# Fitting a nanobody to a DUF4253 domain

A tryptophan on a strand of the target lies beside a helical stretch rich in methionines and acidic residues. That surface belongs to a DUF4253 domain-containing protein from Gammaproteobacteria, and the binder is a nanobody of 121 residues.

Target sequence: MNEFDIIKEKKTNGANYDLSSEDIINKLIDWNSKYGVSISHVDHNRFEISFTTLPDNLEALAQDIYSFCPDIIEQGYGCLDEMIEMFEESEQLIPDSIKEQIEGVDLNDDGYGLKVLQNVMSKDKKLVLWWD

Starting nanobody: QVQLQESGGGLVQAGGSLRLSCAASGRTKGINAMGWYRQAPGKERELVATIGRNGPANYADSVRGRFTIARDNAKNTVYLQMNSLNPEDTAVYYCNAYITFRGYGIYFDYWGQGTQVTVSS

The structures and every effect on binding come from a prediction model, and none is measured. Numbering runs sequentially along each chain and follows no antibody scheme. Each round makes swaps in the incumbent, the best nanobody so far.

## 1. What does arginine 53 to alanine do?

Arg53 is in CDR2, and its contacts are unknown because the starting design has no reliable placement on the target. The swap is predicted to be harmless but brings no gain, so it is dropped. Ala53 finds no lasting partner.

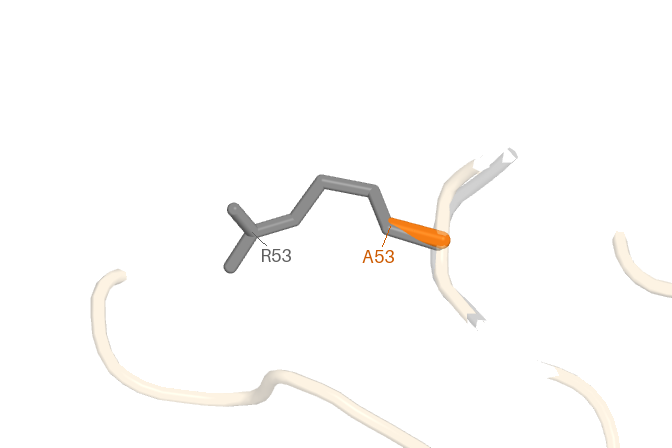
Arginine 53 to alanine, with the old binder overlaid on the new pose, the old side chain gray and the new one orange; target residues, blue in other close-ups, are too distant to draw. Each close-up shows one of several predicted models, with close polar atoms joined by dashes; some don't hold up in repeat predictions, and the text doesn't count them.

## 2. How does glycine 103 to phenylalanine fare?

Gly103, in CDR3, has no side chain and no known contacts. Predicted affinity increases greatly, and this design becomes the incumbent. Phe103 settles against the target's Ile72, Gly76, Tyr77, Val128 and Trp130. The ring probably anchors the loop by covering a hydrophobic patch where helix meets strand.

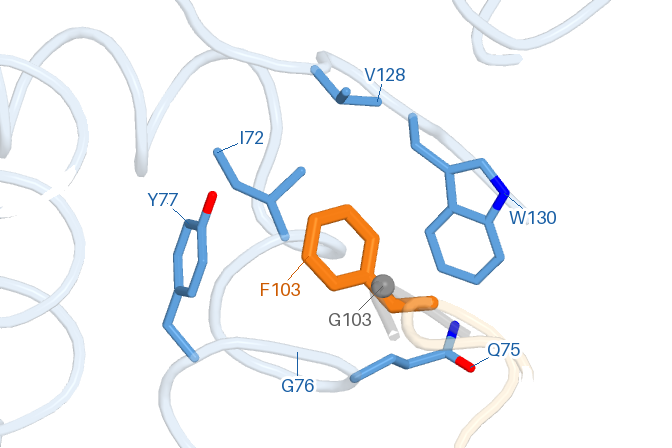
Glycine 103 to phenylalanine, with the target's Ile72, Gly76, Tyr77, Val128 and Trp130.

## 3. What about tyrosine 104 to phenylalanine with tyrosine 110 to phenylalanine?

In CDR3, Tyr104 rests on the target's Gly76, Tyr77, Leu80 and Met83 and hydrogen-bonds to its Gln101. Tyr110 only grazes the target's Met86 and Glu89.

The pair is predicted to be harmless, with no advantage, and is not kept. Phe104 gives up the hydrogen bond but adds the target's Ile98, while Phe110 leans on Met86. Neither hydroxyl seems essential.

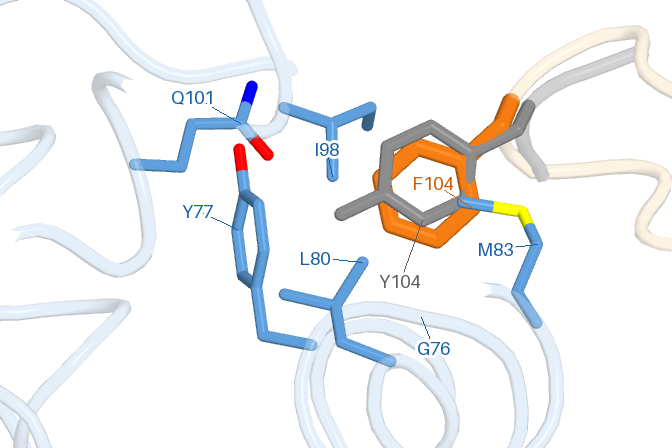
Tyrosine 104 to phenylalanine, with the target's Tyr77, Leu80, Met83, Ile98 and Gln101.

## 4. What follows from phenylalanine 103 to methionine?

Phe103 covers the target's patch around Val128 and Trp130. The variant is expected to be a weaker binder, so phenylalanine stays.

Met103 keeps the other partners but loses Val128. Elsewhere, the binder's Lys29 gains a salt bridge to the target's Asp71, while its Arg27 and Ile99 leave the target's Met86. A flexible chain probably fills the patch less well than a flat ring.

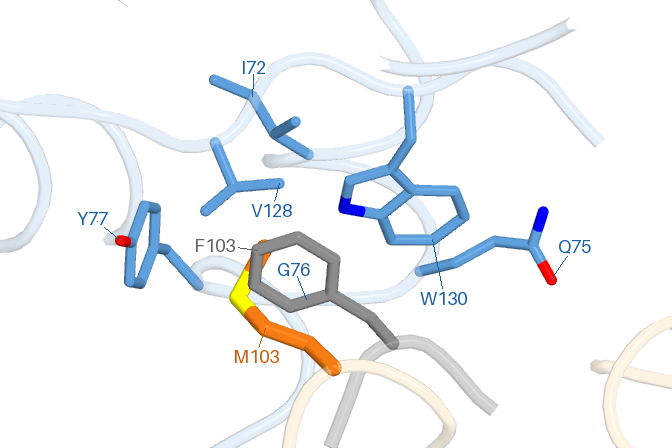
Phenylalanine 103 to methionine, with the target's Ile72, Tyr77, Val128 and Trp130.

## 5. What does tyrosine 104 to phenylalanine do alone?

Tyr104 lies along the target's helical surface, its hydroxyl available to the target's Gln101. Predicted affinity is about unchanged, and the incumbent stands. Phe104 again trades that hydrogen bond for contact with the target's Ile98, which suggests that the ring does most of the work.

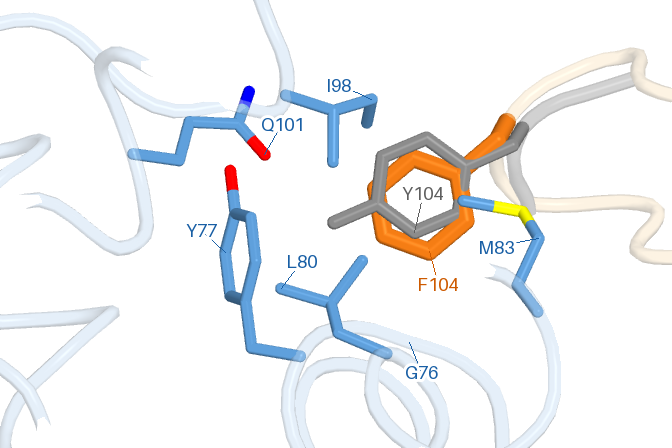
Tyrosine 104 to phenylalanine, with the target's Gly76, Tyr77, Leu80, Ile98 and Gln101.

## 6. How do lysine 29 to glutamine, isoleucine 99 to threonine and phenylalanine 108 to aspartate fare?

Lys29, in CDR1, has no regular partner. In CDR3, Ile99 touches the target's Met86, and Phe108 sits on its Met83, Met86 and Phe87.

This design comes out far behind in the prediction and is discarded. It has no reliable pose. Putting a charge on that greasy surface at position 108 is a plausible cause, though the three swaps cannot be separated.

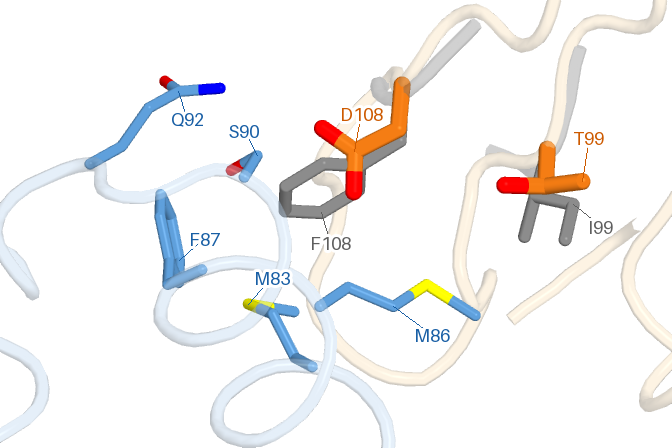
Phenylalanine 108 to aspartate and isoleucine 99 to threonine, overlaid on the earlier pose, with the target's Met83, Met86 and Phe87.

## 7. What comes of arginine 27 to tyrosine, isoleucine 106 to valine and phenylalanine 108 to tryptophan?

Arg27, in CDR1, forms a salt bridge with the target's Glu85 and touches its Met86. Ile106, in CDR3, meets the target's Phe87, which Phe108 also covers along with Met83 and Met86.

Predicted affinity decreases, and the swaps are dropped. Tyr27 lies against the target's Cys79, Glu82 and Met86, while Val106 and Trp108 keep their predecessors' partners. The lost salt bridge may matter, as may the altered fit around Phe87.

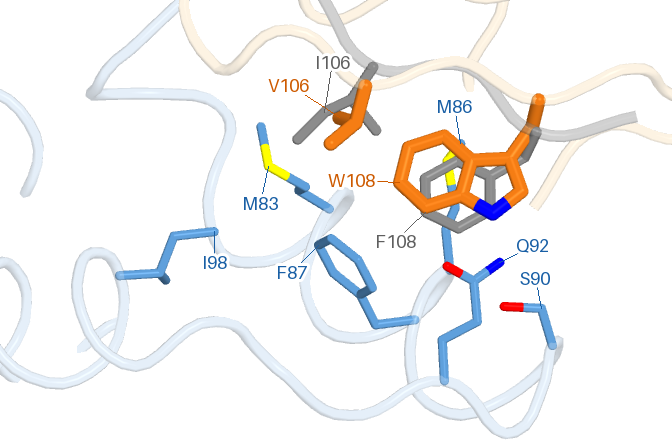
Phenylalanine 108 to tryptophan and isoleucine 106 to valine, with the target's Met83, Met86 and Phe87.

## 8. What about arginine 27 to tyrosine, phenylalanine 103 to glutamate and phenylalanine 108 to lysine?

Arg27 pairs with the target's Glu85, while Phe103 and Phe108 cover the hydrophobic patches at the target's Trp130 and Phe87. The combination is predicted to be very harmful and is set aside. The model can no longer place the nanobody with confidence, probably because both patches now face charges that are costly to bury.

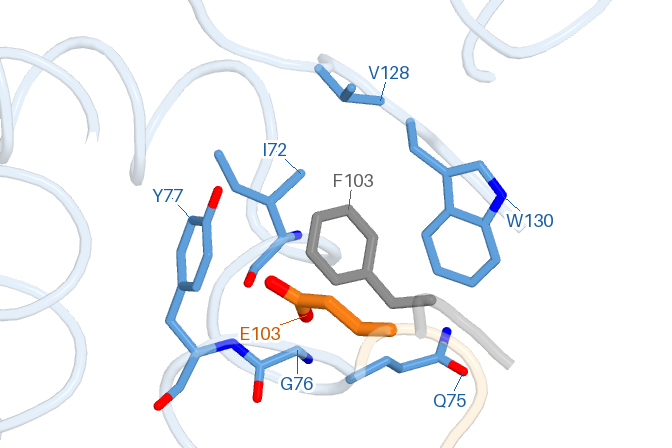
Phenylalanine 103 to glutamate, overlaid on the earlier pose, with the target's Ile72, Tyr77, Val128 and Trp130.

## 9. How do isoleucine 106 to leucine and phenylalanine 108 to tryptophan fare?

Both old residues touch the target's Phe87, and Phe108 also reaches Met83 and Met86. The variant comes out behind in the prediction, leaving the incumbent in place.

Leu106 keeps Phe87, but Trp108 loses Met83. Farther along the loop, the binder's Arg102 stops packing against the target's Trp130, and its Phe103 leaves the target's Ile72. The new shapes may shift how all of CDR3 sits.

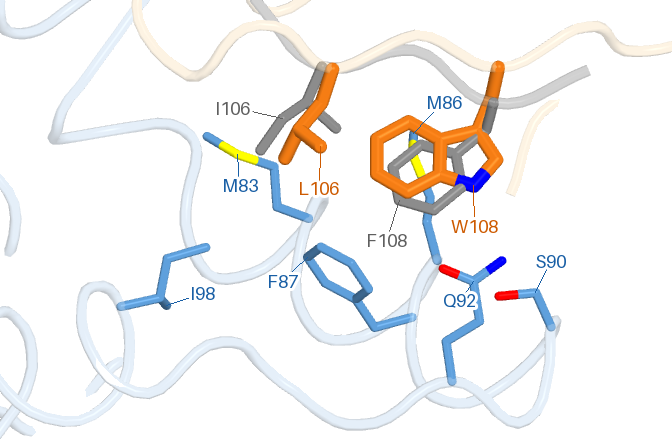
Phenylalanine 108 to tryptophan and isoleucine 106 to leucine, with the target's Met83, Met86 and Phe87.

## 10. What do arginine 102 to threonine, phenylalanine 103 to tyrosine and tyrosine 104 to methionine do?

Arg102, in CDR3, lies against the target's Trp130 and forms a salt bridge with its Asp132. Phe103 and Tyr104 cover the neighboring surface around the target's Tyr77.

The result is expected to be a much weaker binder and is not kept. No dependable pose emerges. Losing a charge pair, adding a hydroxyl at a hydrophobic patch and removing a ring could each contribute.

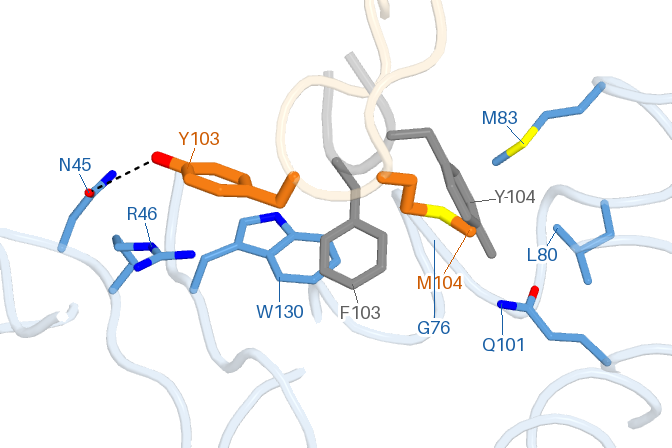
Tyrosine 104 to methionine and phenylalanine 103 to tyrosine, with the target's Gly76, Leu80, Met83 and Trp130.

## 11. What happens with tyrosine 104 to lysine?

Tyr104 contacts the target's Gly76, Tyr77, Leu80, Met83 and Gln101. Predicted affinity decreases sharply, so tyrosine stays. This one swap leaves the binding pose uncertain. Since phenylalanine is tolerated, the position seems to need a largely nonpolar ring, and the target's overall acidity does not rescue a positive charge here.

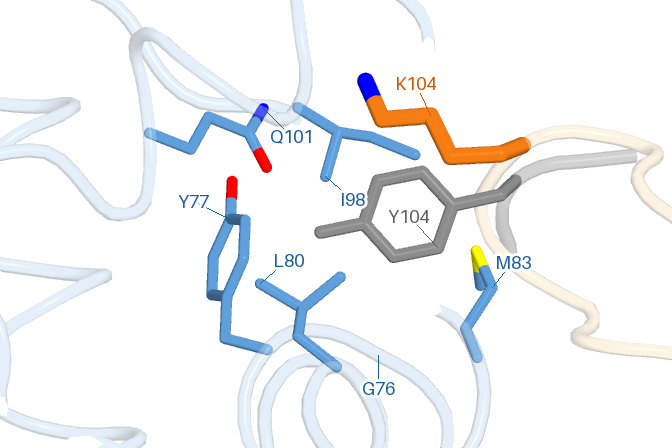
Tyrosine 104 to lysine, overlaid on the earlier pose, with the target's Tyr77, Leu80, Met83 and Gln101.

## 12. What about phenylalanine 103 to lysine with tyrosine 104 to histidine?

The two old rings together span the target from Trp130 to Met83. The pair is predicted to be severely harmful and is dropped. No trustworthy placement remains. Histidine is aromatic but smaller and more polar, and lysine is charged, so both probably suit this surface poorly.

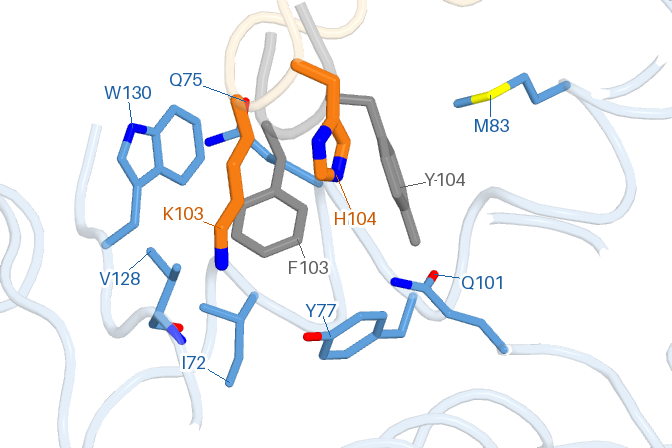
Phenylalanine 103 to lysine and tyrosine 104 to histidine, overlaid on the earlier pose, with the target's Ile72, Tyr77, Met83 and Trp130.

## 13. What comes of isoleucine 106 to leucine and phenylalanine 108 to leucine?

Ile106 and Phe108 share the target's Phe87, with Phe108 extending over Met83 and Met86. This design is expected to be a weaker binder, and the incumbent holds.

Leu106 adds the target's Met83 and Pro95, but Leu108 loses Met83, and the binder's Phe101 moves off the target's Cys79 and Glu82. Both replacements are hydrophobic, so shape appears to matter as well.

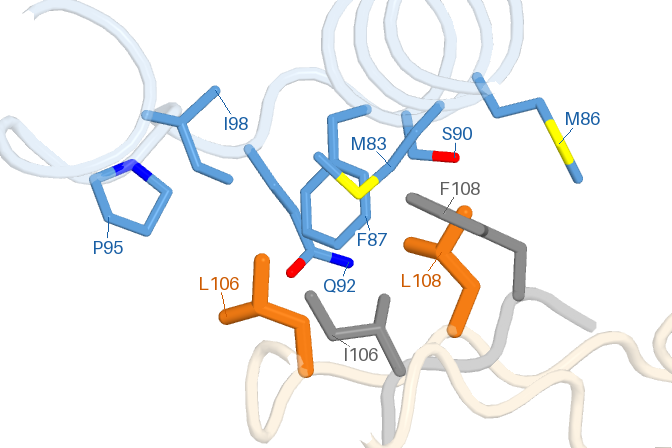
Phenylalanine 108 to leucine and isoleucine 106 to leucine, with the target's Met83, Met86, Phe87 and Pro95.

## 14. How do lysine 29 to arginine, arginine 102 to lysine and tyrosine 104 to phenylalanine fare?

Lys29 has no steady contact, Arg102 meets the target's Trp130 and Asp132, and Tyr104 bonds to its Gln101. The variant comes out about level in the prediction and is not adopted.

Lys102 keeps both partners, and Phe104 again reaches the target's Ile98, so the chemistry is largely preserved. Arg29 gains a salt bridge to the target's Glu82 without evident benefit, perhaps because water competes for exposed charges.

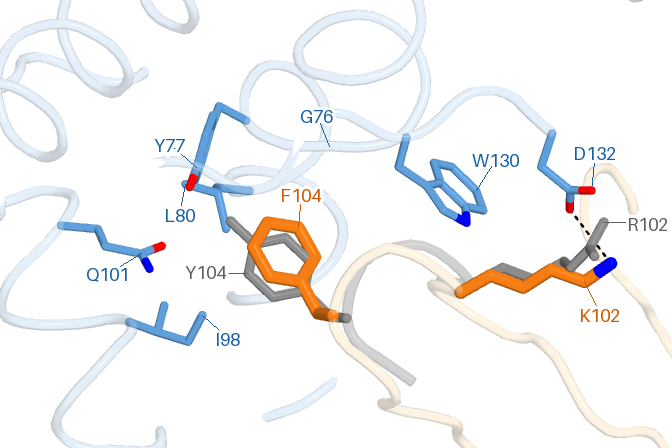
Tyrosine 104 to phenylalanine and arginine 102 to lysine, with the target's Tyr77, Ile98, Trp130 and Asp132.

## 15. What do glycine 30 to phenylalanine and isoleucine 99 to valine do?

Gly30, in CDR1, has no lasting partner, while Ile99 touches the target's Met86. The pair is predicted to be helpful and gives a new incumbent.

Phe30 reaches the target's Cys79, Val99 keeps Met86, and the binder's Tyr110 gains a hydrogen bond to the target's Glu89. Extra hydrophobic coverage from CDR1 is a plausible reason, although neither swap is tested alone.

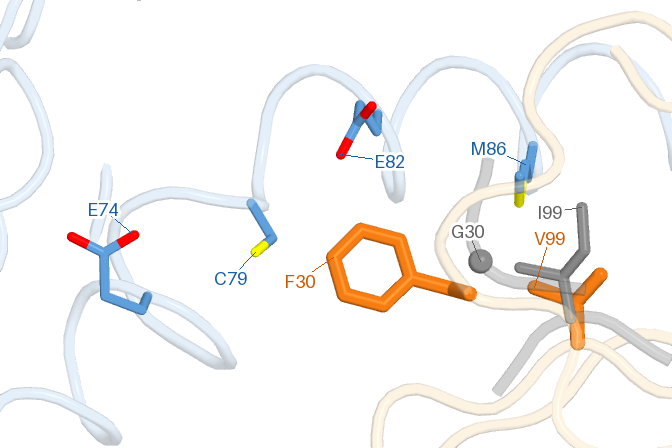
Glycine 30 to phenylalanine and isoleucine 99 to valine, with the target's Glu74, Cys79, Glu82 and Met86.

## 16. What about tyrosine 98 to isoleucine, tyrosine 104 to phenylalanine and tyrosine 107 to glutamate?

Of these CDR3 residues, only Tyr104 steadily touches the target, from Gly76 to Met83 and at Gln101. Predicted affinity increases, and all three swaps carry forward.

Phe104 makes its familiar trade, which was neutral alone in an earlier design. The binder's Ile98 and Glu107 make no steady contact, so the contacts do not explain the gain. An effect on loop shape is possible.

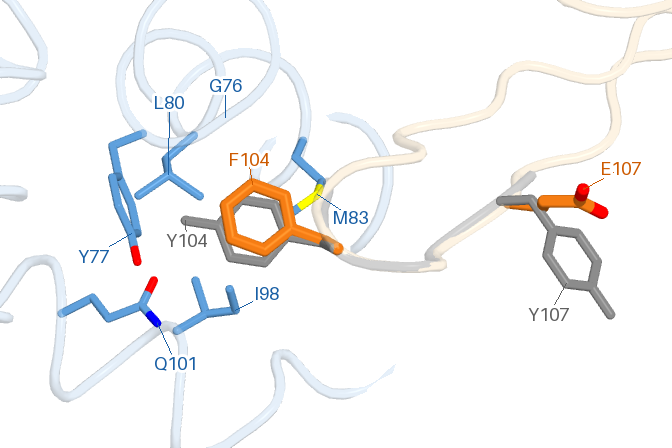
Tyrosine 104 to phenylalanine and tyrosine 107 to glutamate, with the target's Tyr77, Leu80, Ile98 and Gln101.

## 17. What follows from phenylalanine 30 to tyrosine and phenylalanine 101 to tryptophan?

In the incumbent, Phe30 rests on the target's Gln75 and Cys79, and Phe101, in CDR3, on its Cys79, Met83 and Met86. The variant comes out far behind in the prediction and is discarded.

Tyr30 leaves Gln75 and hydrogen-bonds to the target's Glu82, while Trp101 loses Cys79. The binder's Phe108 also loses Met83, and its Tyr110 loses the bond to Glu89. The larger side chains may crowd a closely fitted surface.

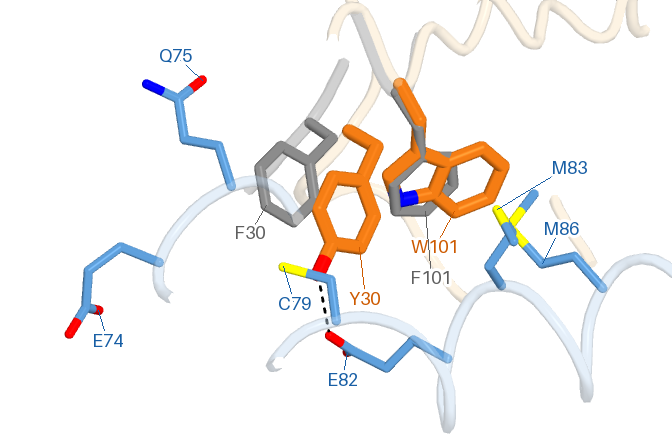
Phenylalanine 101 to tryptophan and phenylalanine 30 to tyrosine, with the target's Gln75, Cys79, Glu82, Met83 and Met86.

## What does this target want from a binder?

The best design is that of round 16, with Phe30, Ile98, Val99, Phe103, Phe104 and Glu107 as its changes. It has a confidently modelled interface and is expected to be a much stronger binder than the start.

Final nanobody: QVQLQESGGGLVQAGGSLRLSCAASGRTKFINAMGWYRQAPGKERELVATIGRNGPANYADSVRGRFTIARDNAKNTVYLQMNSLNPEDTAVYYCNAIVTFRFFGIEFDYWGQGTQVTVSS

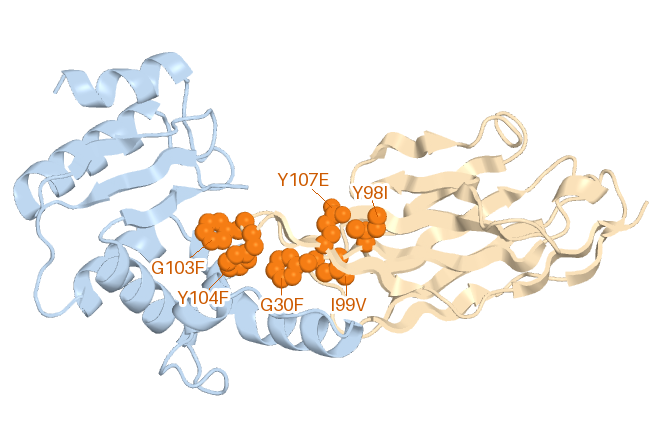
The final complex, with the target pale blue, the binder pale orange and the side chains that differ from the start as orange spheres.

The predictions favor a hydrophobic CDR3 spread across the site. The clearest preference is phenylalanine at 103, against the target's Ile72, Tyr77, Val128 and Trp130. Position 104 takes phenylalanine or tyrosine over the target's Leu80 and Met83. The binder's Val99, Phe101, Ile106 and Phe108 cover the target's Met83, Met86 and Phe87, and its Phe30 extends the coverage to Cys79, though these are only tested in combinations.

At the rim, the favored design pairs its Arg102 with the target's Asp132, where lysine also appears acceptable, and its Arg27 with the target's Glu82 and Glu85. The binder's Gln1 and Tyr110 add hydrogen bonds to the target's Glu85 and Glu89.

The predictions argue against charges at binder positions 103, 104 and 108, and against methionine at 103. Every design with tryptophan at 101 or 108, or with a replacement for Ile106, also falls behind, although always alongside other swaps.